# Fitting a minibinder to an MBL fold metallo-hydrolase

How does a small protein cover a surface that is partly greasy and partly polar? This site on an MBL fold metallo-hydrolase from Bacteroidota offers a helix of mostly nonpolar side chains beside a loop of aromatic rings and backbone groups, with charges nearby. Our 87-residue minibinder must displace water from both and compensate the polar groups it buries. All structures and outcomes here are computed rather than measured, so real binding may differ.

Target sequence: MIQRIFHPVGQGAFYSERHENHNIVYDCGTHYFNRGKKGIKNTISQSFSKDEIIDILFISHFDYDHVSLIEHLKKSVKKIRLVVMPLLCDDEKILLCNIFKALGEKALVTLVENPEEFFGAKTHIIRVKPSSGKK

Starting binder: MSLDEILIRILEEVERGGDVDKALDKLESLLSSFDSEERRILERLLDSAKNNDYSDSQKKAFIKMIVKARRSFLEEDELEKEKKKLQ

This is the structural model for those sequences.
Amino acid sequence: MIQRIFHPVGQGAFYSERHENHNIVYDCGTHYFNRGKKGIKNTISQSFSKDEIIDILFISHFDYDHVSLIEHLKKSVKKIRLVVMPLLCDDEKILLCNIFKALGEKALVTLVENPEEFFGAKTHIIRVKPSSGKK
Amino acid sequence: MSLDEILIRILEEVERGGDVDKALDKLESLLSSFDSEERRILERLLDSAKNNDYSDSQKKAFIKMIVKARRSFLEEDELEKEKKKLQ
Repeated sequence: MIQRIFHPVGQGAFYSERHENHNIVYDCGTHYFNRGKKGIKNTISQSFSKDEIIDILFISHFDYDHVSLIEHLKKSVKKIRLVVMPLLCDDEKILLCNIFKALGEKALVTLVENPEEFFGAKTHIIRVKPSSGKK
Repeated sequence: MSLDEILIRILEEVERGGDVDKALDKLESLLSSFDSEERRILERLLDSAKNNDYSDSQKKAFIKMIVKARRSFLEEDELEKEKKKLQ
């Protein structure tokens, strides 16, 4: 049996699937910066326990409202086994990092520049080229 | 016209191919209309957009983020007001 949950984050993305043997998360973010974000952090802590493992975290893209709560998600669970994310070109990394620096989001700068550092040595990272279809 | 309506029209004009540098200048002239916490974030976004060699498409990304940030601060203020009413 698969349980599918679209978590309430306001504007943003946070979707999870609980399979019989696997927990899968697709994005984790809100567009809030301050007190609205604190309320959504509580929602994450209610959705997962510190004894749980996320088997796969998918990051669909690096917009603030899709990734802004990933650090809190990581802290709310025991482990994230695998992260699947888009392969970013240098121009995309520079733009994202400059936006996140302007927002004061040091952890998100690390996520973009060095996801292995952000997630730690026990998390495997797979980068996937965006599909352009057939050519 | 409210400040939020002005911001939305700036973004709409840019998305229709309007002058991105003029849009950034308009946003900069509006900075004094924001409170100090919101203004600090918006100043950093504007400074980054204006002081780097970005394309118009990249500058549009900063303009979009500025408008989104304003909406976020407005919604957070509304949440705070609702919590105080429940006291």

Binder helix 3 meets target A102 and L103, while helix 4 runs from target L95 and I99 to the target's H31 to G36 stretch. Residues belong to the binder unless labelled as the target's. Each candidate is compared with the baseline, the best design so far.

## K83E

Q: What does K83E do to predicted binding?

A: It improves it, and this candidate becomes the baseline. Neither lysine nor glutamate at this helix 4 position holds a steady target contact. Reversing the charge may suit the positive target R35, but that is an inference.

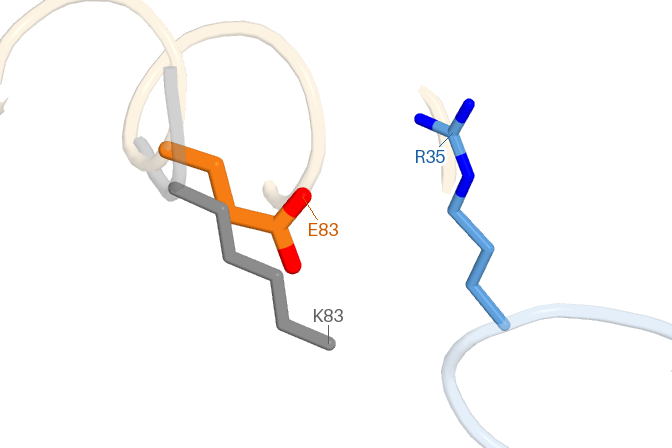
K83E with target R35, showing the old side chain in gray, the new one in orange and the target residue in blue. The close-ups each come from a single predicted structure, whose polar contacts are dashed; the description keeps to bonds found in a majority of the models.

## A69S

Q: Should we worry about A69S, or welcome it?

A: Neither: predicted binding is about the same, and the baseline stays. On helix 4, serine rests against target F33 as alanine does, suggesting that either small side chain fits. Elsewhere, E83 gains a salt bridge to target R35, while L45 loses touch with target L103.

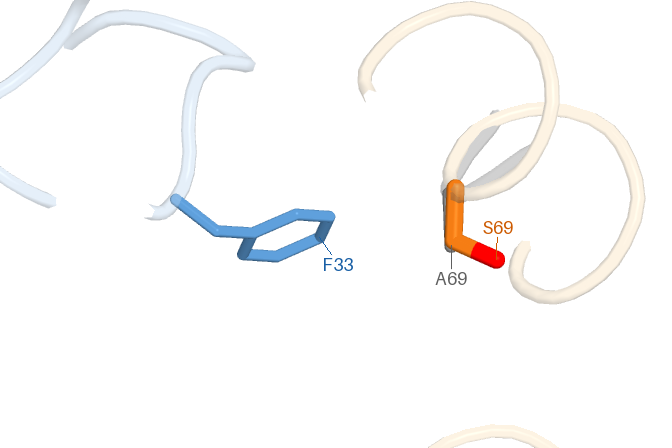
A69S with target F33.

## R44W

Q: Is R44W good or bad news for binding?

A: Bad news: predicted binding suffers greatly. From helix 3, R44 lies against target A102 and hydrogen-bonds to its backbone. With tryptophan, the binder cannot be placed reliably. A rigid ring probably cannot reproduce arginine's long, flexible reach.

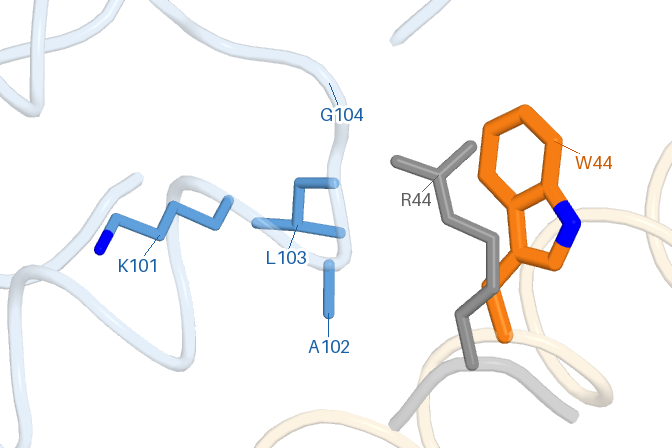
R44W with target K101, A102, L103 and G104.

## R44N, K68N, E75K and L79T

Q: Which binds more strongly, the baseline or a candidate with R44N, K68N, E75K and L79T?

A: The baseline, by a wide predicted margin. Besides R44's backbone bond, three helix 4 contacts are at stake: K68's salt bridge to target D63, E75's hydrogen bond to target H31, and L79's packing against target Y32. The candidate has no dependable bound arrangement, and we cannot blame any single substitution.

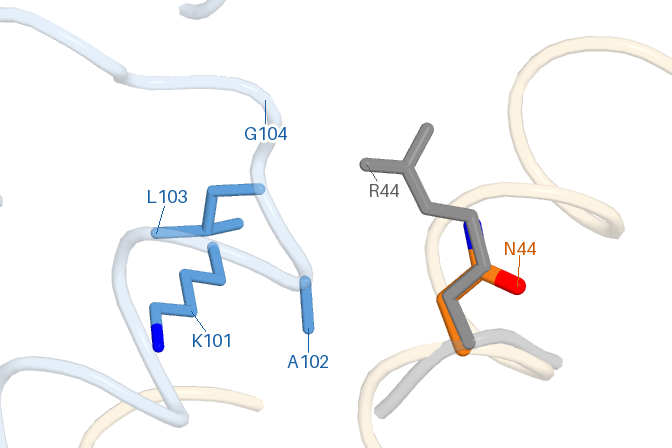
R44N with target K101 through G104.

## R44Q

Q: Would R44Q outcompete the baseline for the target?

A: No, it is predicted to lose. Glutamine still touches target A102, but the backbone hydrogen bond disappears. Although its amide can donate hydrogen bonds, the shorter, uncharged side chain may not reach this partner.

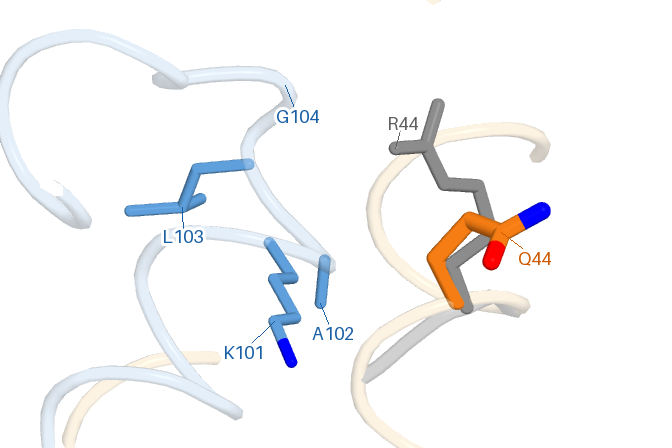
R44Q with target K101 through G104.

## L45E

Q: Does L45E bind more or less well than the baseline?

A: Far less well, the prediction says. L45, on helix 3, nestles against target A102 and L103, whereas glutamate yields no convincing complex. Stripping water from a carboxylate is costly, and these nonpolar neighbors probably offer little in return.

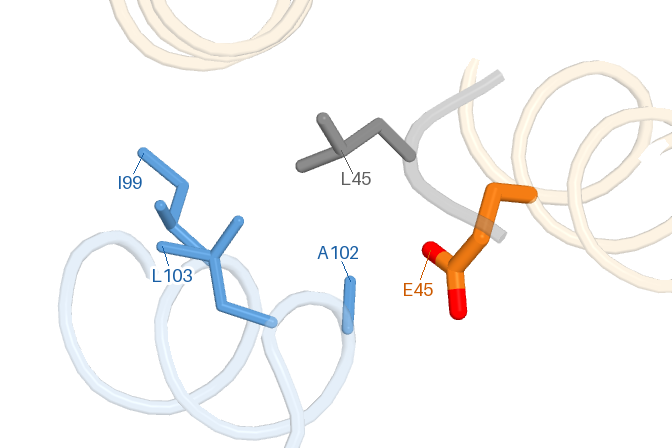
L45E laid onto the earlier design's pose, with target I99, A102 and L103.

## F62Y

Q: What is the predicted outcome of F62Y?

A: An improvement, so it joins K83E in the baseline. On helix 4, phenylalanine touches target L95, N98 and I99, and tyrosine retains the contacts with target L95 and I99. Its hydroxyl might suit a partly exposed position, but no new hydrogen bond appears, and the contacts leave the gain unexplained.

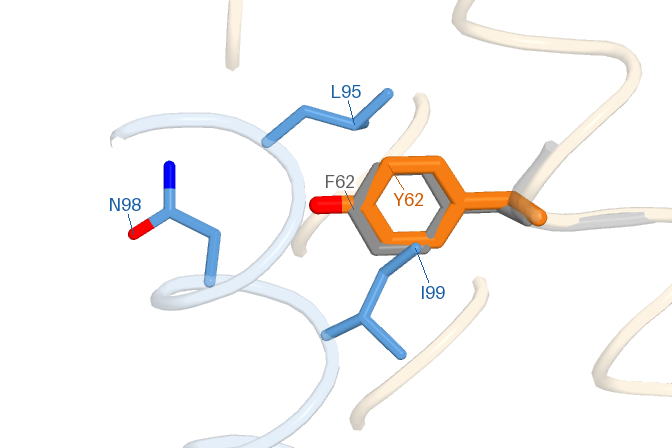
F62Y with target L95, N98 and I99.

## E37P, Q58K, E76P and E83D

Q: Should E37P, Q58K, E76P and E83D together concern us?

A: Yes, binding is predicted to worsen greatly, with no trustworthy placement. In the baseline, E37 on helix 3 grazes target N34. On helix 4, Q58 leans on target L95, E83 pairs with target R35, and E76 hydrogen-bonds to the target backbone from F33 to G36. Proline cannot make those bonds and tends to disrupt helices, so E76P is a suspect, though its effect is not isolated.

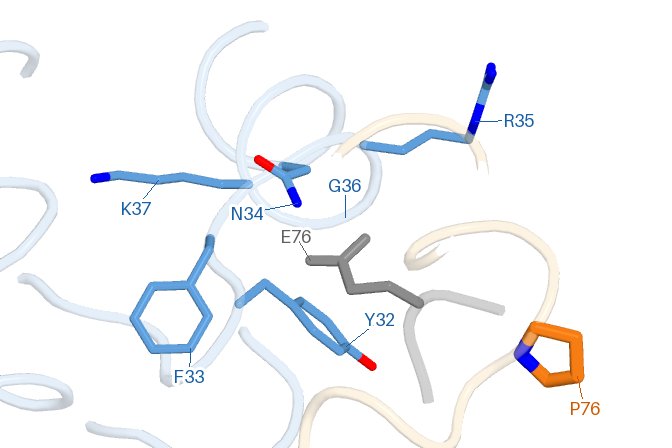
E76P laid onto the earlier design's pose, with target Y32 through K37.

## Q58V

Q: Frankly, what kind of news is Q58V?

A: Bad: predicted binding drops sharply. Glutamine lies against target L95, which valine only brushes. Y54 also loses contact with that leucine, although A61 gains it. Greasiness alone seems insufficient, perhaps because valine is short and its branching suits helices poorly.

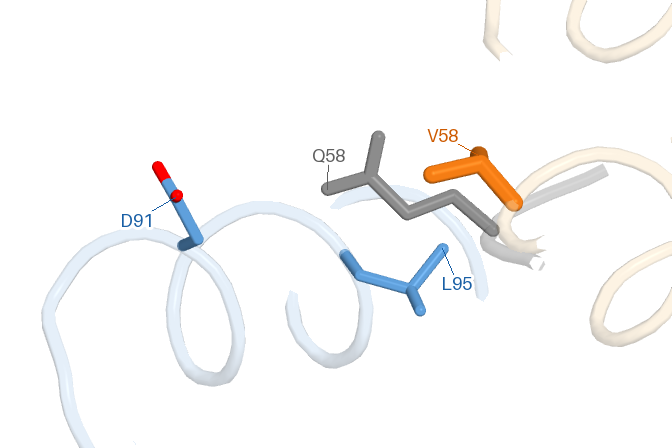
Q58V with target D91 and L95.

## I8Q, E37K, S72T and K84R

Q: Rank I8Q, E37K, S72T and K84R together against the baseline: which binds more strongly?

A: The candidate is predicted to be stronger, and all four substitutions carry forward. On helix 4, T72 keeps serine's packing against target H31 and F33 and adds target Y32, but loses the hydrogen bond to the target H31 backbone. Positions 8 (helix 1) and 84 (helix 4) have no lasting target contact before or after, and K37 gives up a faint touch on target N34.

Elsewhere, I41 reaches target L103, and E76 gains a hydrogen bond to target N34 while losing one to the target R35 backbone. K68's salt bridge to target D63 also goes. Threonine's extra methyl may help, but the credit belongs to the set.

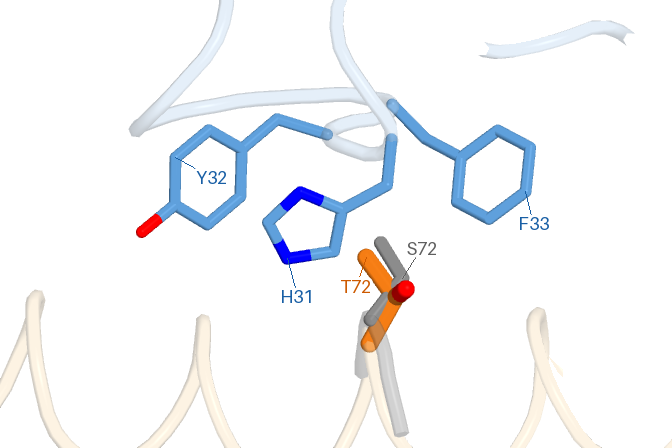
S72T with target H31, Y32 and F33.

## R44Q on the updated baseline

Q: Would R44Q outcompete this baseline?

A: No, it is expected to lose heavily. Glutamine again touches target A102 without bonding to its backbone, and E76 loses its new hydrogen bond to target N34. The preference for arginine thus holds in both backgrounds.

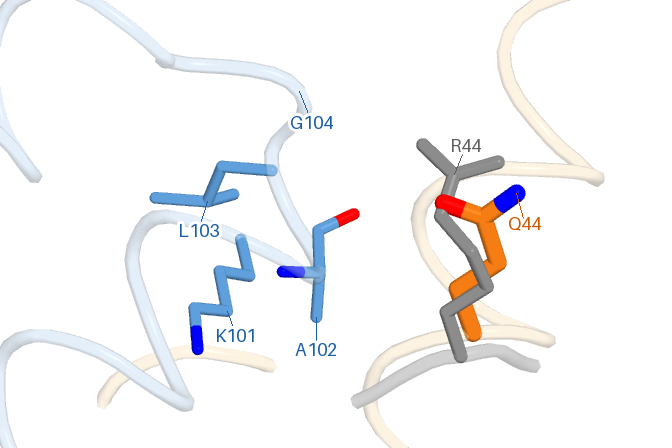
R44Q with target K101, A102, L103 and G104.

## Y54E, Q58R, M65R and E80D

Q: With Y54E, Q58R, M65R and E80D, does the candidate bind more or less well?

A: Less well, as modelled. Y54, in a loop, loses its packing against target L95 and its hydrogen bond to target N98 on becoming glutamate. On helix 4, M65 touches target F33, Y64, I99 and L103; arginine keeps only the isoleucine contact and pairs with target D63. R58 gains a salt bridge and a backbone hydrogen bond to target D91, while D80 preserves the bridge to target R35.

Elsewhere, A61 meets target L95, Y62 bonds to target N98, and K68 pairs with target D63. The added polar contacts may fail to repay the lost packing, though we cannot separate the substitutions.

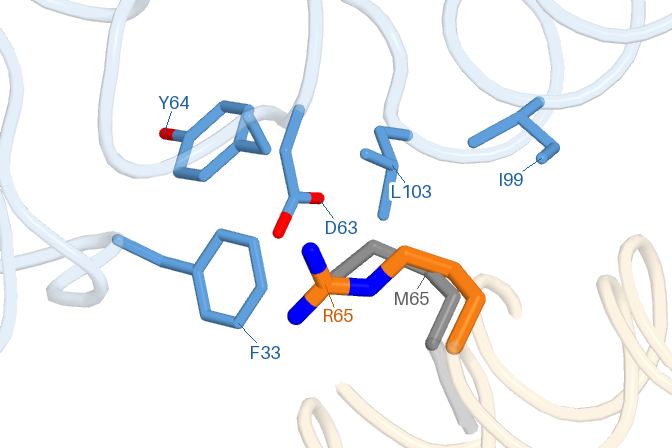
M65R with target F33, D63, Y64, I99 and L103.

## E75Q

Q: What happens to predicted binding with E75Q?

A: It falls steeply. E75 hydrogen-bonds to target H31, and the glutamine candidate has no reliable bound position. Since the two side chains are nearly the same shape, the negative charge probably matters.

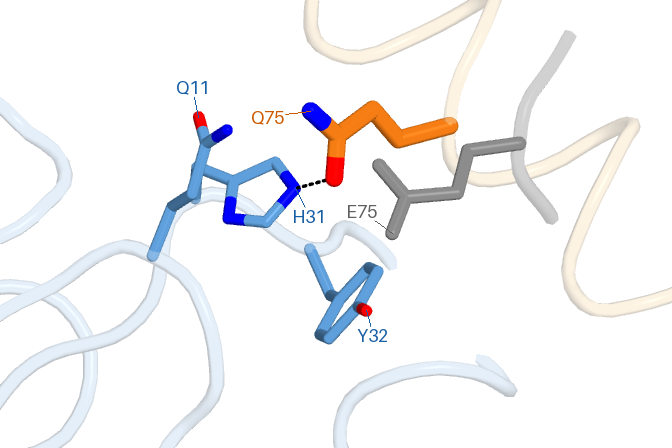
E75Q with target Q11, H31 and Y32.

## Y62R

Q: Is Y62R cause for worry or for hope?

A: Worry: binding is predicted to be much weaker. Tyrosine covers target L95 and I99, while arginine leaves the complex uncertain. With phenylalanine also accommodated here, this patch seems to prefer an aromatic ring to a charge.

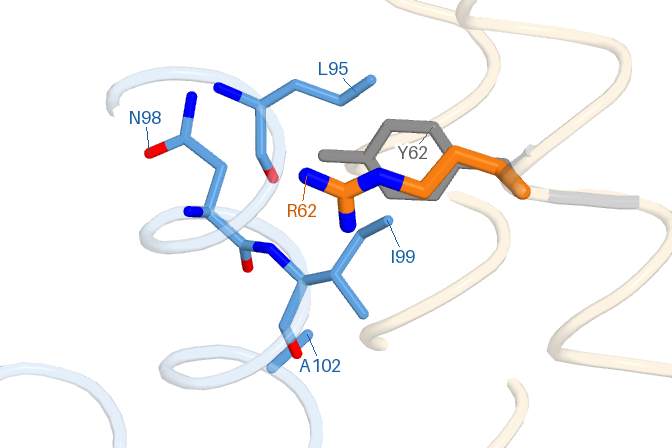
Y62R laid onto the earlier design's pose, with target L95, N98, I99 and A102.

## L45A

Q: Is L45A welcome news?

A: No, computed binding suffers badly. L45 now sits against target I99 and A102, and alanine gives no credible docked arrangement. Alanine adds no charge, so this result and L45E together suggest a need for nonpolar bulk.

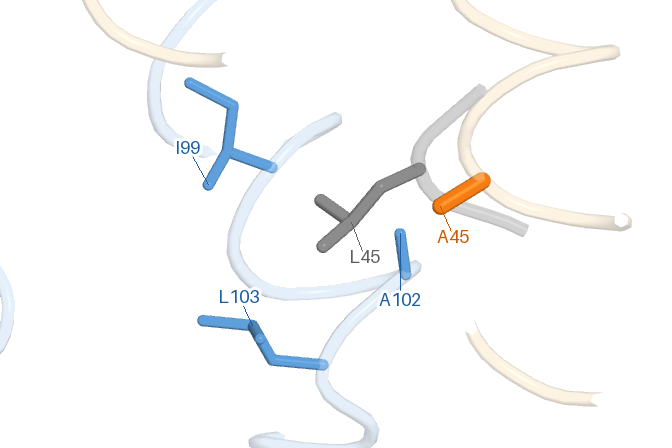
L45A laid onto the earlier design's pose, with target I99, A102 and L103.

## M65K

Q: Which holds the target more strongly, M65K or the baseline?

A: The baseline is predicted to be far stronger. Methionine fits among target F33, Y64, I99 and L103, whereas lysine leaves the binder's placement unresolved. Lysine is similarly flexible, but its charged tip is probably costly to bury there.

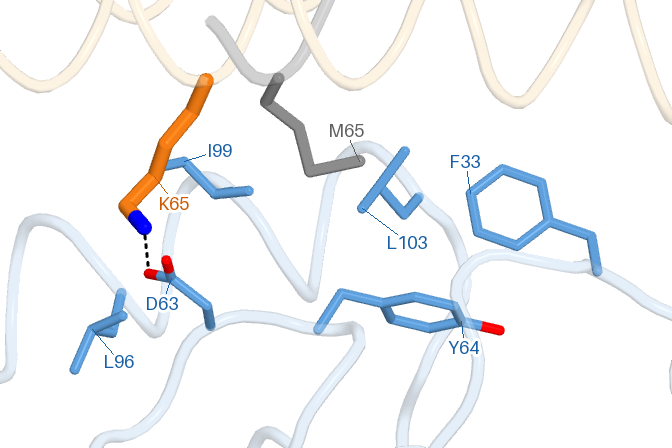
M65K with target F33, D63, Y64, L96, I99 and L103.

## What this target wants

The best design carries I8Q, E37K, F62Y, S72T, K83E and K84R. It is predicted to bind far better than the start, with a confidently modelled interface.

Final binder: MSLDEILQRILEEVERGGDVDKALDKLESLLSSFDSKERRILERLLDSAKNNDYSDSQKKAYIKMIVKARRTFLEEDELEKEERKLQ

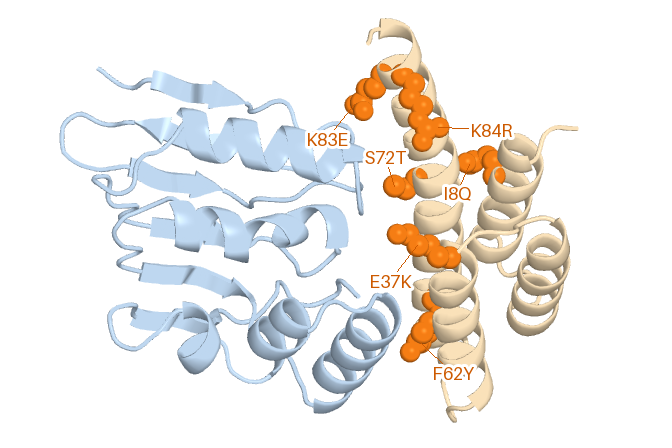
The whole final complex, with the target in pale blue, the binder in pale orange and side chains that differ from the start as orange spheres.

Against the target's nonpolar helix, the predictions favor leucine's bulk at binder position 45, an aromatic ring at 62, preferably tyrosine, and uncharged methionine at 65. Y54 and Q58 cover target L95. A69, T72, F73 and L79 meet the target's aromatic loop, with serine tolerated at 69.

Around that packing, the predictions favor specific polar partners: arginine at 44 for the target A102 backbone and glutamate at 75 for target H31. The best design also keeps E76 against the target's loop backbone and places acidic E80 and E83 beside target R35.

They argue against putting charge on the nonpolar patch, shortening the side chains at 44, 45 or 58, neutralizing E75 and, less certainly, placing proline in the contacting helices.